A phenylalanine on a surface loop, flanked by a glycine and a pair of arginines, is the landmark of this site on the CBM-cenC domain of endo-1,4-beta-xylanase A from Thermotoga maritima. Another loop adds valines, a methionine and an aspartate. The binder is an 81-residue minibinder that faces them with its fourth strand, a loop and a long helix.

Target sequence: KESRISEGEAVVVGMMDDSYLMSKPIEILDEEGNVKATIRAVWKDSTIYIYGEVQDKTKKPAEDGVAIFINPNNERTPYLQPDDTYAVLWTNWKTEVNREDVQVKKFVGPGFRRYSFEMSITIPGVEFKKDSYIGFDAAVIDDGKWYSWSDTTNSQKTNTMNYGTLKLEGI

Starting binder: MEYRKRKEGDRREYEVSKTAHGITYRSVLTIADGEVREDMFVPDDLTPEQEEVAEEVSEAADRIFGPIIAEYREELRRERQ

The predicted pose of the binder on its target:
């Protein structure tokens, strides 16, 4: 899977900042090909900002969430490299982050048939640059079931082999 | 449908609620310490009718809280210069 995102930043308060409108939306599909979630992201310095809306008709706060996976050097490996970073945001506001030095800001809306979320993920030691490429994946977890943008084997926590690619566009 | 707001120091709290058949469904927006948080308080394992009440409260919360959050975002942007 391939897409592109624009340079920009956001204030993480749970609303779609105008900066996200410059980025191409990323659609995660259900098994029938319907849109399960729409995600937009922007980048600046060491931070990726993500806003999304998820179609979820069940309510299991510890089993419903979104996961963001970042492969900063765009080199696919059968393991996670030191810079590879992921964050899972559950609808009960708990987060899972694979690195203690990564800073995450978050918002989850409390809707019943759909919810919004917003995250910023700041990765120390990584400088994102315009006209470069990163590995990226996103997943919706609905009642414990994974719906992934790129890695349909759902192995994103253990390796980057099936991550998608984002072109980082800039001003 | 009931709406209330409360300010205690720098903490701002906004609540939308509805009571149906002895159950109160609440959506609460809290702005404090530079953070925005939205929580919903409903029973576990809702019936379809109870889900409709929860959705009604959620939709009302979206309409009422959206402008409040947008205004706060502008406050934060002005503070950043």
């Amino acid at each position: 899977k391939e897409s592109r995102i624009s340079e920009g930043e956001a204030v993480v308060v749970g609303m779609m900042d105008d900066s996200y409108l410059m980025s191409k939306p990323i659609e995660i599909l259900d098994e029938e090909g319907n849109v399960k979630a729409t995600i937009r992201a922007v980048w600046k310095d060491s931070t990726i900002y993500i806003y999304g809306e998820v179609q979820d008709k069940t309510k299991k706060p510890a089993e419903d969430g979104v996961a963001i996976f970042i492969n900063p050097n765009n080199e696919r490996t059968p393991y996670l490299q030191p810079d590879d970073t992921y964050a899972v945001l559950w609808t009960n506001w708990k987060t899972e982050v694979n690195r203690e030095d990564v800073q995450v800001k978050k918002f989850v809306g409390p809707g019943f048939r759909r919810y919004s979320f917003e995250m910023s993920i700041t990765i120390p030691g990584v400088e994102f640059k315009k006209d470069s490429y990163i590995g990226f994946d996103a997943a919706v977890i609905d009642d414990g079931k994974w719906y992934s943008w790129s890695d349909t084997t759902n192995s994103q926590k253990t390796n980057t082999m099936n991550y998608g690619t984002l072109k980082l566009e800039g001003i | 449908m009931e709406y209330r707001k409360r300010k205690e120091g720098d903490r701002r709290e906004y609540e939308v609620s509805k009571t149906a058949h002895g159950i109160t469904y609440r959506s609460v927006l809290t702005i404090a310490d530079g953070e925005v948080r939205e929580d919903m308080f409903v029973p576990d394992d809702l019936t379809p009718e109870q889900e409709e009440v929860a959705e009604e409260v959620s939709e009302a919360a979206d309409r009422i809280f959206g402008p409040i959050i947008a205004e706060y975002r502008e406050e934060l942007r002005r503070e950043r210069q």

All structures and changes in binding here are computed predictions, not laboratory measurements. Each round mutates the template, meaning the best design so far, and is compared with it.

## Round 1: V36A+M40F+E52A

How does V36A+M40F+E52A alter the interaction with the target? The predicted interaction is about the same, so the starting design remains the template.

On the binder's fourth strand, F40 keeps methionine's contacts with target P110 and F112, adding G111 and a backbone hydrogen bond to K59. The smaller A36 still meets target F107 but no longer V13. On the helix, A52 gives up a salt bridge to target R113, which binder E51 takes over. Gains and losses may cancel.

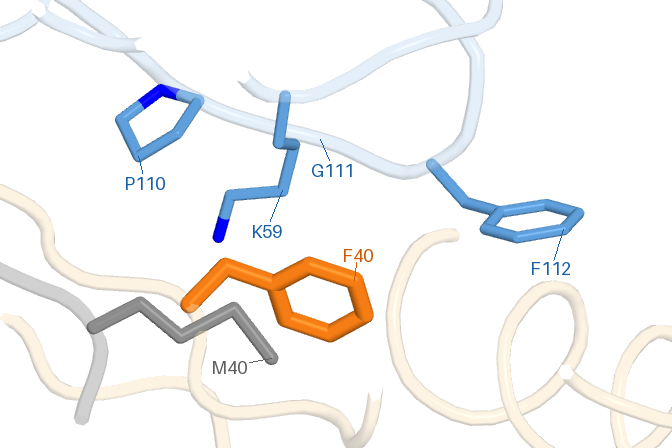
M40F, with the old side chain gray, the new one orange, and target K59, P110, G111 and F112 blue. Each close-up shows one of several predicted models, with close polar atoms joined by dashes; the description keeps to bonds found in a majority of the models.

## Round 2: G66A

Where does G66A land relative to the template? On par in predicted binding, and it is not kept.

Helix residue G66 only grazes target M15, and alanine finds no lasting partner. Alanine generally suits a helix better than glycine, but that brings no evident benefit here.

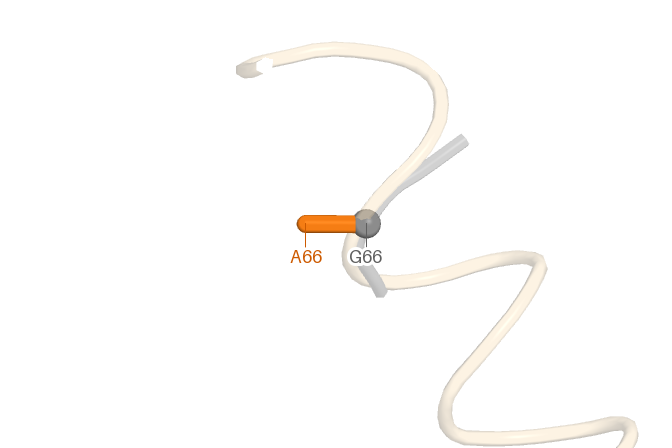
G66A, with no target residue near enough to be drawn.

## Round 3: R73I

True or false: R73I would cost the binder some of its binding. True, the predicted loss is large, and R73 stays.

From the helix, arginine lays its long stem against target V11, V13 and M15 and pairs its charged tip with D17. Isoleucine has neither the reach nor the charge, which probably explains the loss. The variant cannot be placed reliably on the target, so its contacts are unknown.

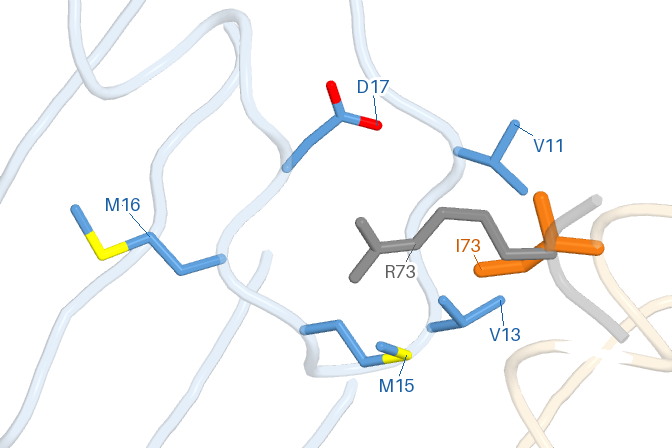
R73I beside target V11, V13, M15, M16 and D17.

## Round 4: E38K+V42D+Y72F

Does E38K+V42D+Y72F still hold onto the target as well as before? Yes, and it is predicted to hold far better, becoming the new template.

In the binder's loop, D42 keeps valine's contact with target F112 and adds a salt bridge to K59. On the helix, F72 rests against target V13, which tyrosine scarcely met. Strand residue 38 shifts from target F107 and P110 to G109, and binder E51 engages target F112 and R113. Both charge pairing and nonpolar packing could contribute, and no single mutation can take the credit.

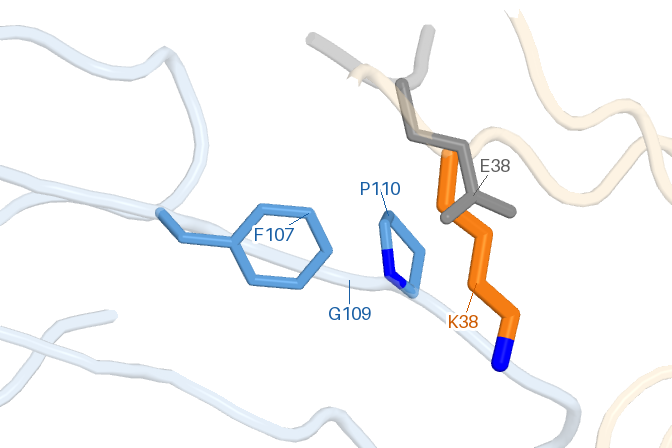
E38K beside target F107, G109 and P110.

## Round 5: M40F

How does M40F alone alter the interaction? The predicted interaction is enhanced, and F40 joins the template.

Methionine at this strand position lies against target P110 and G111. Phenylalanine covers both and reaches target F112 as well, though a backbone hydrogen bond to K59 disappears. A flat ring plausibly suits this surface of proline, glycine and another aromatic ring. In round 1, the accompanying mutations or the different template may have hidden the benefit.

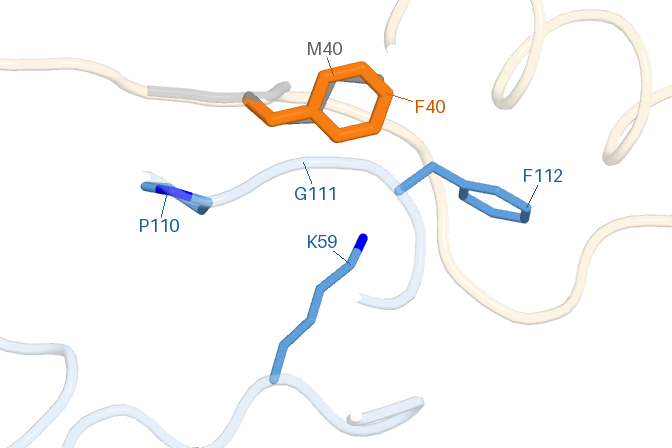
M40F beside target K59, P110, G111 and F112.

## Round 6: I69L

Where does I69L land relative to the template? Slightly above it in predicted binding, so L69 is carried forward.

Isoleucine on the helix sits against target V13 and M15, whereas leucine only brushes V13, G14 and M15. The contacts do not explain the small gain, although leucine's greater preference for helices might.

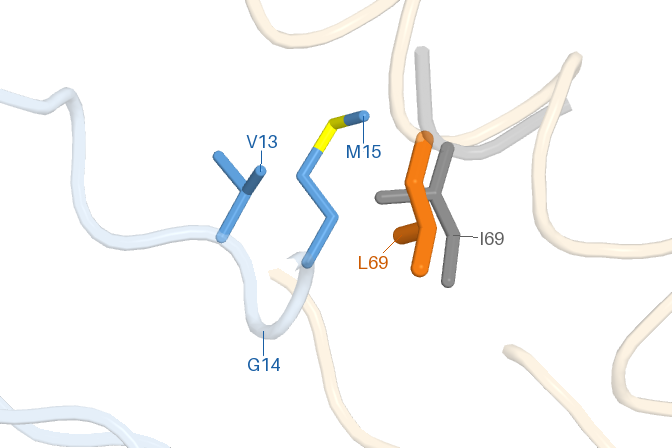
I69L near target V13, G14 and M15.

## Round 7: S58W

True or false: S58W would cost the binder some of its binding. True, predicted binding falls, and serine stays.

Helix residue S58 nestles against target F112, hydrogen bonding to its backbone and to R114. Tryptophan touches target G111, F112 and R114 but makes neither bond, and binder F40 loses target P110. The large ring seems to sacrifice a close polar fit and disturb the neighboring strand's packing.

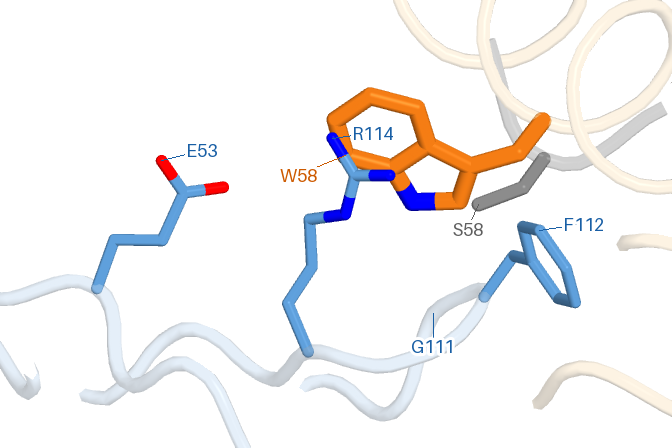
S58W among target E53, G111, F112 and R114.

## Round 8: F40Y+D42V+S58E

Does F40Y+D42V+S58E hold onto the target as well as the template does? No, it is predicted to hold far less well and is set aside.

Binder Y40 retains the ring's contacts with target P110, G111 and F112, while V42 loses the salt bridge and backbone hydrogen bond to target K59. Binder E58 still bonds to the backbone of target F112 and forms a salt bridge with R114, but binder D62 loses its own bridge to that arginine. The loosened loop, crowding at 58 or the added hydroxyl at 40 could each contribute.

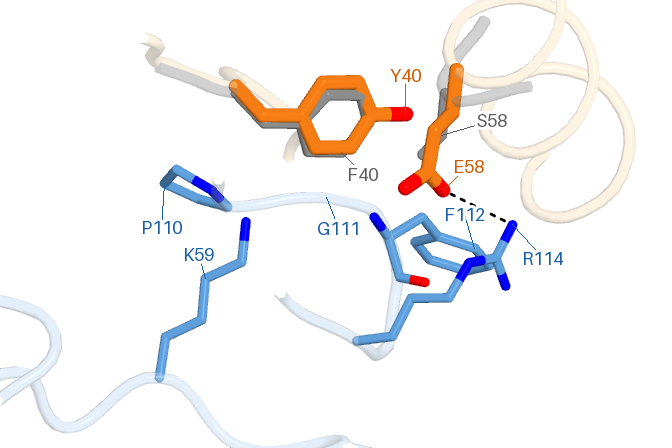
F40Y+S58E with target K59, P110, G111, F112 and R114.

## Round 9: D42A+L69I+R80A

How does D42A+L69I+R80A alter the interaction? It leaves the modelled interaction essentially unaltered, and the template stands.

Binder A42 gives up aspartate's bonds to target K59, and I69 restores packing against target V13 and M15. Near the helix's end, A80 removes a positive charge that sat close to target K105. Relief of that repulsion might offset a loss in the loop, or a small residue at 42 may simply be adequate.

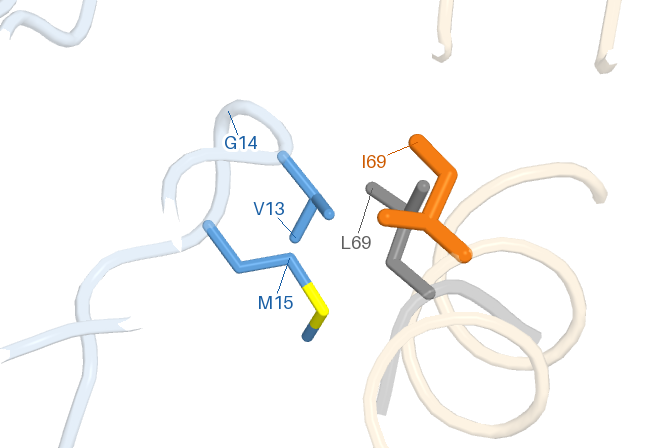
L69I near target V13, G14 and M15.

## Round 10: V36N

Where does V36N land relative to the template? Level with it in the prediction, so valine remains.

Like valine, asparagine at this strand position fits against target V13 and F107, and it adds a hydrogen bond to the V13 backbone. That bond may just repay the cost of taking a polar amide out of water.

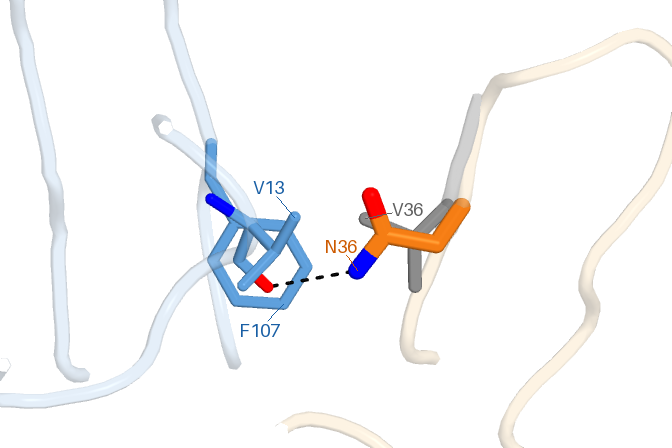
V36N beside target V13 and F107.

## Round 11: D62Q

True or false: D62Q would cost the binder some of its binding. False; predicted binding is retained, and the template is unchanged.

Helix residue D62 forms a salt bridge with target R114, while neutral glutamine only skims target E53 and R114. The bridge appears dispensable, perhaps because binder E55 also pairs with that arginine.

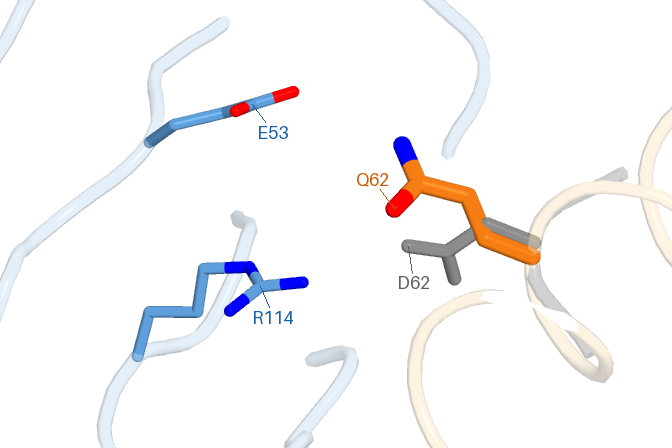
D62Q near target E53 and R114.

## Round 12: V36R

Does V36R still hold onto the target as well as before? No, its predicted hold is far weaker, and it is dropped.

Arginine on the binder's strand keeps contact with target F107 and hydrogen bonds to the backbone of target V12 and K106, but it leaves V13. Since compact, neutral asparagine is tolerated, the likely trouble is fitting a long, charged side chain into a largely nonpolar spot. New hydrogen bonds need not make a better interface.

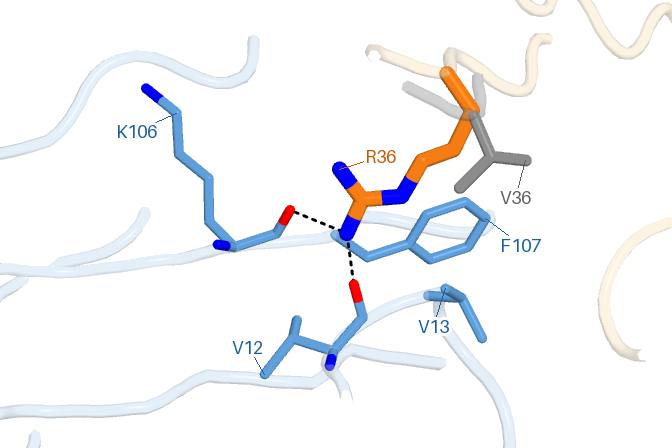
V36R among target V12, V13, K106 and F107.

## Round 13: D62E

How does D62E alter the interaction? The computed interaction hardly changes, and D62 stays.

Glutamate is one carbon longer and makes the same salt bridge to target R114. Together with the glutamine result, this suggests that the helix position is permissive about both modest lengthening and loss of charge.

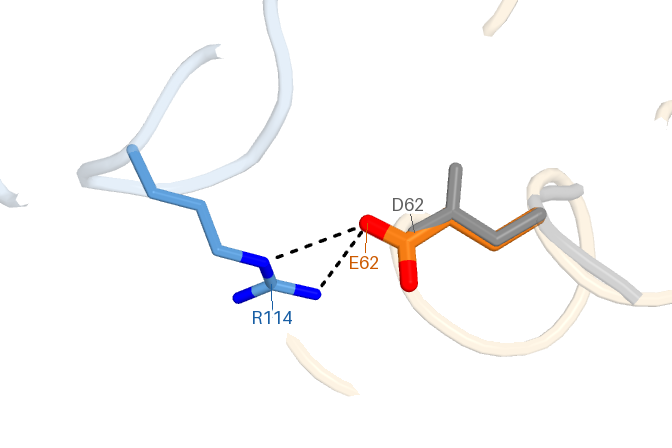
D62E beside target R114.

## Round 14: L69M

Where does L69M land relative to the template? On par in predicted binding, so leucine is retained.

Flexible methionine settles against target G14, M15 and F107, where leucine makes only glancing contact with the target. Meanwhile, binder R73 loses target M15, and binder S58 and D62 lose their bonds to target R114. Closer packing at one position may be paid for elsewhere.

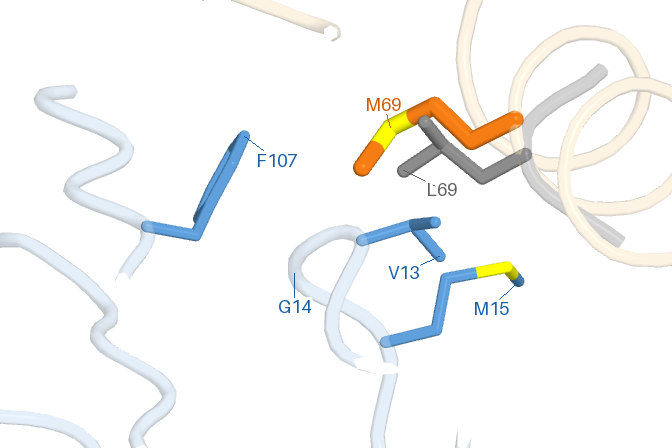
L69M with target V13, G14, M15 and F107.

## Round 15: T24D+A32E+D42V

True or false: T24D+A32E+D42V would cost the binder some of its binding. True, binding is predicted to weaken, and none of these mutations is kept.

Binder positions 24 and 32, on the third strand, have no stable contact with the target before or after. In the loop, V42 trades aspartate's bonds to target K59 for contact with F112. That is the most visible candidate for the loss, but indirect effects of the added acids cannot be excluded.

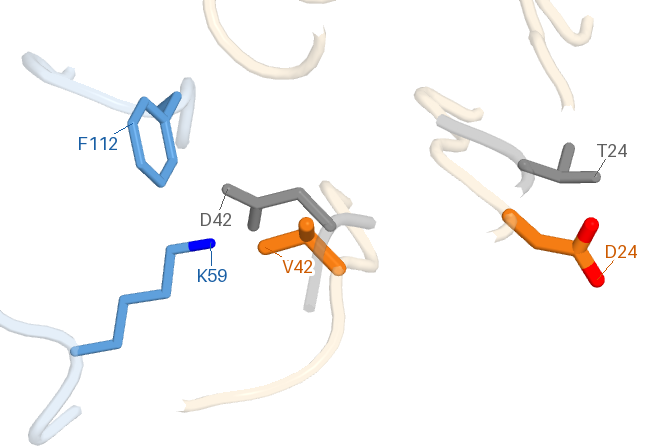
D42V+T24D with target K59 and F112.

## Round 16: S27M+D39E+A60V

Does S27M+D39E+A60V still hold onto the target as well as before? No, it is expected to hold less well, and the template stands.

On the binder's strands, M27 comes just within reach of target P110, and E39 grazes it as aspartate does. Helix position 60 has no lasting target contact in either form. These contacts explain little. The larger side chains may shift the binder's own packing, since binder L46 loses target F112 and binder E55 loses its salt bridge to target R114.

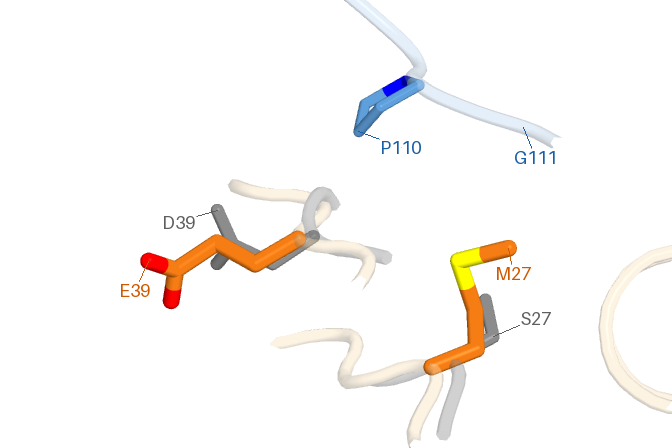
S27M+D39E near target P110 and G111.

## Round 17: D42E

How does D42E alter the interaction? The predicted interaction is diminished, so aspartate stays.

Glutamate preserves the salt bridge to target K59, but the backbone hydrogen bond to that lysine passes from binder residue 42 to F40. Charge alone is evidently not enough, and the shorter side chain probably lets the loop sit more comfortably against the target.

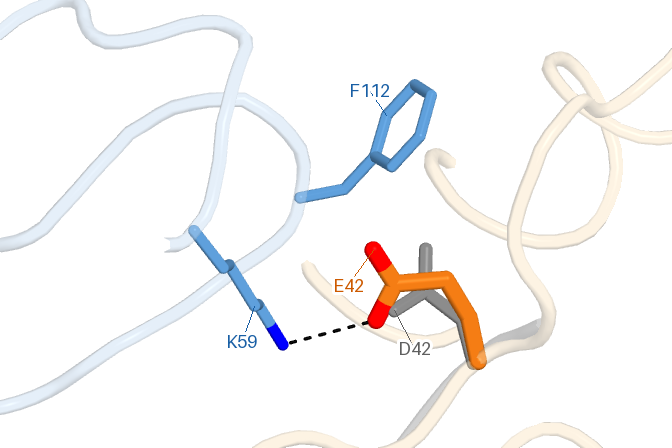
D42E beside target K59 and F112.

## Round 18: E51D+A54V+F72M

Where does E51D+A54V+F72M land relative to the template? Far below it in predicted binding, and it is discarded.

All three mutations lie on the helix. Binder D51 still meets target F112 and R113, and V54 still touches target F112, but M72 largely loses the ring's contact with target V13. Binder F40 also comes away from target G111 and F112. A shorter acid and a bulkier neighbor might displace the target's phenylalanine, though this cannot be separated from the change at 72.

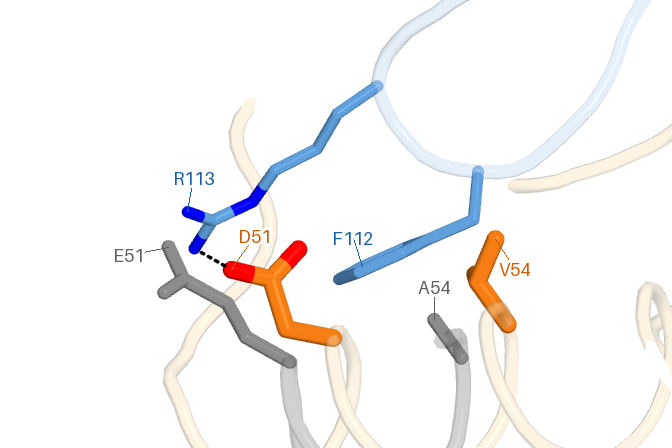
E51D+A54V beside target F112 and R113.

## Round 19: D42L

True or false: D42L would cost the binder some of its binding. True, modelled binding declines, and D42 remains.

Leucine leans on target K59 and F112 but forms neither the salt bridge nor aspartate's backbone hydrogen bond. Glutamate also falls short, while alanine is tolerated in combination, so extra bulk in this binder loop may matter as well as lost charge.

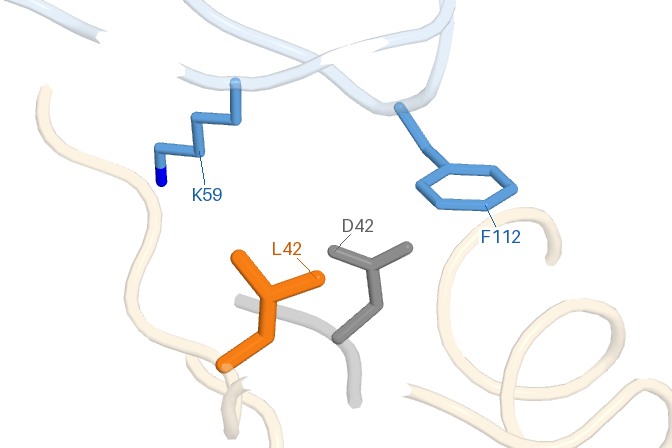
D42L beside target K59 and F112.

## What this target wants from a binder

The best design overall is the template from round 6, carrying E38K+M40F+V42D+I69L+Y72F. It is predicted to bind far better than the start, with a confidently modelled interface.

Final binder: MEYRKRKEGDRREYEVSKTAHGITYRSVLTIADGEVRKDFFDPDDLTPEQEEVAEEVSEAADRIFGPILAEFREELRRERQ

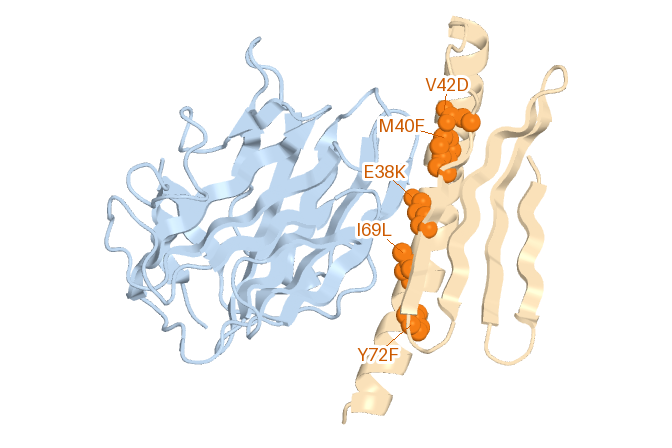
The final complex, with the target pale blue, the binder pale orange and the side chains that differ from the start as orange spheres.

The predictions favor surrounding target F112 closely, here with binder F40, L46, E51, A54, E55 and S58. Phenylalanine is preferred to methionine at 40, and a small, hydrogen-bonding serine to tryptophan at 58. Binder acids meet the nearby positive charges: D42 pairs with target K59, E51 with target R113, and E55 with target R114. A short aspartate is favored at binder position 42, although alanine passes in combination, while 62 accepts aspartate, glutamate or glutamine.

At the target's V11, V13 and M15 patch, the predictions favor an arginine at binder position 73, which combines nonpolar packing with a salt bridge to target D17. They also favor a compact, neutral residue at binder position 36 and, narrowly, leucine or methionine at 69. Binder K38 and F72 belong to the combination with the largest predicted gain, but neither is tested alone.

The single binder mutations to avoid, by these predictions, are above all R73I and V36R, followed by S58W, D42E and D42L. Several of them create new contacts, so any added contact should be weighed against the fit it displaces.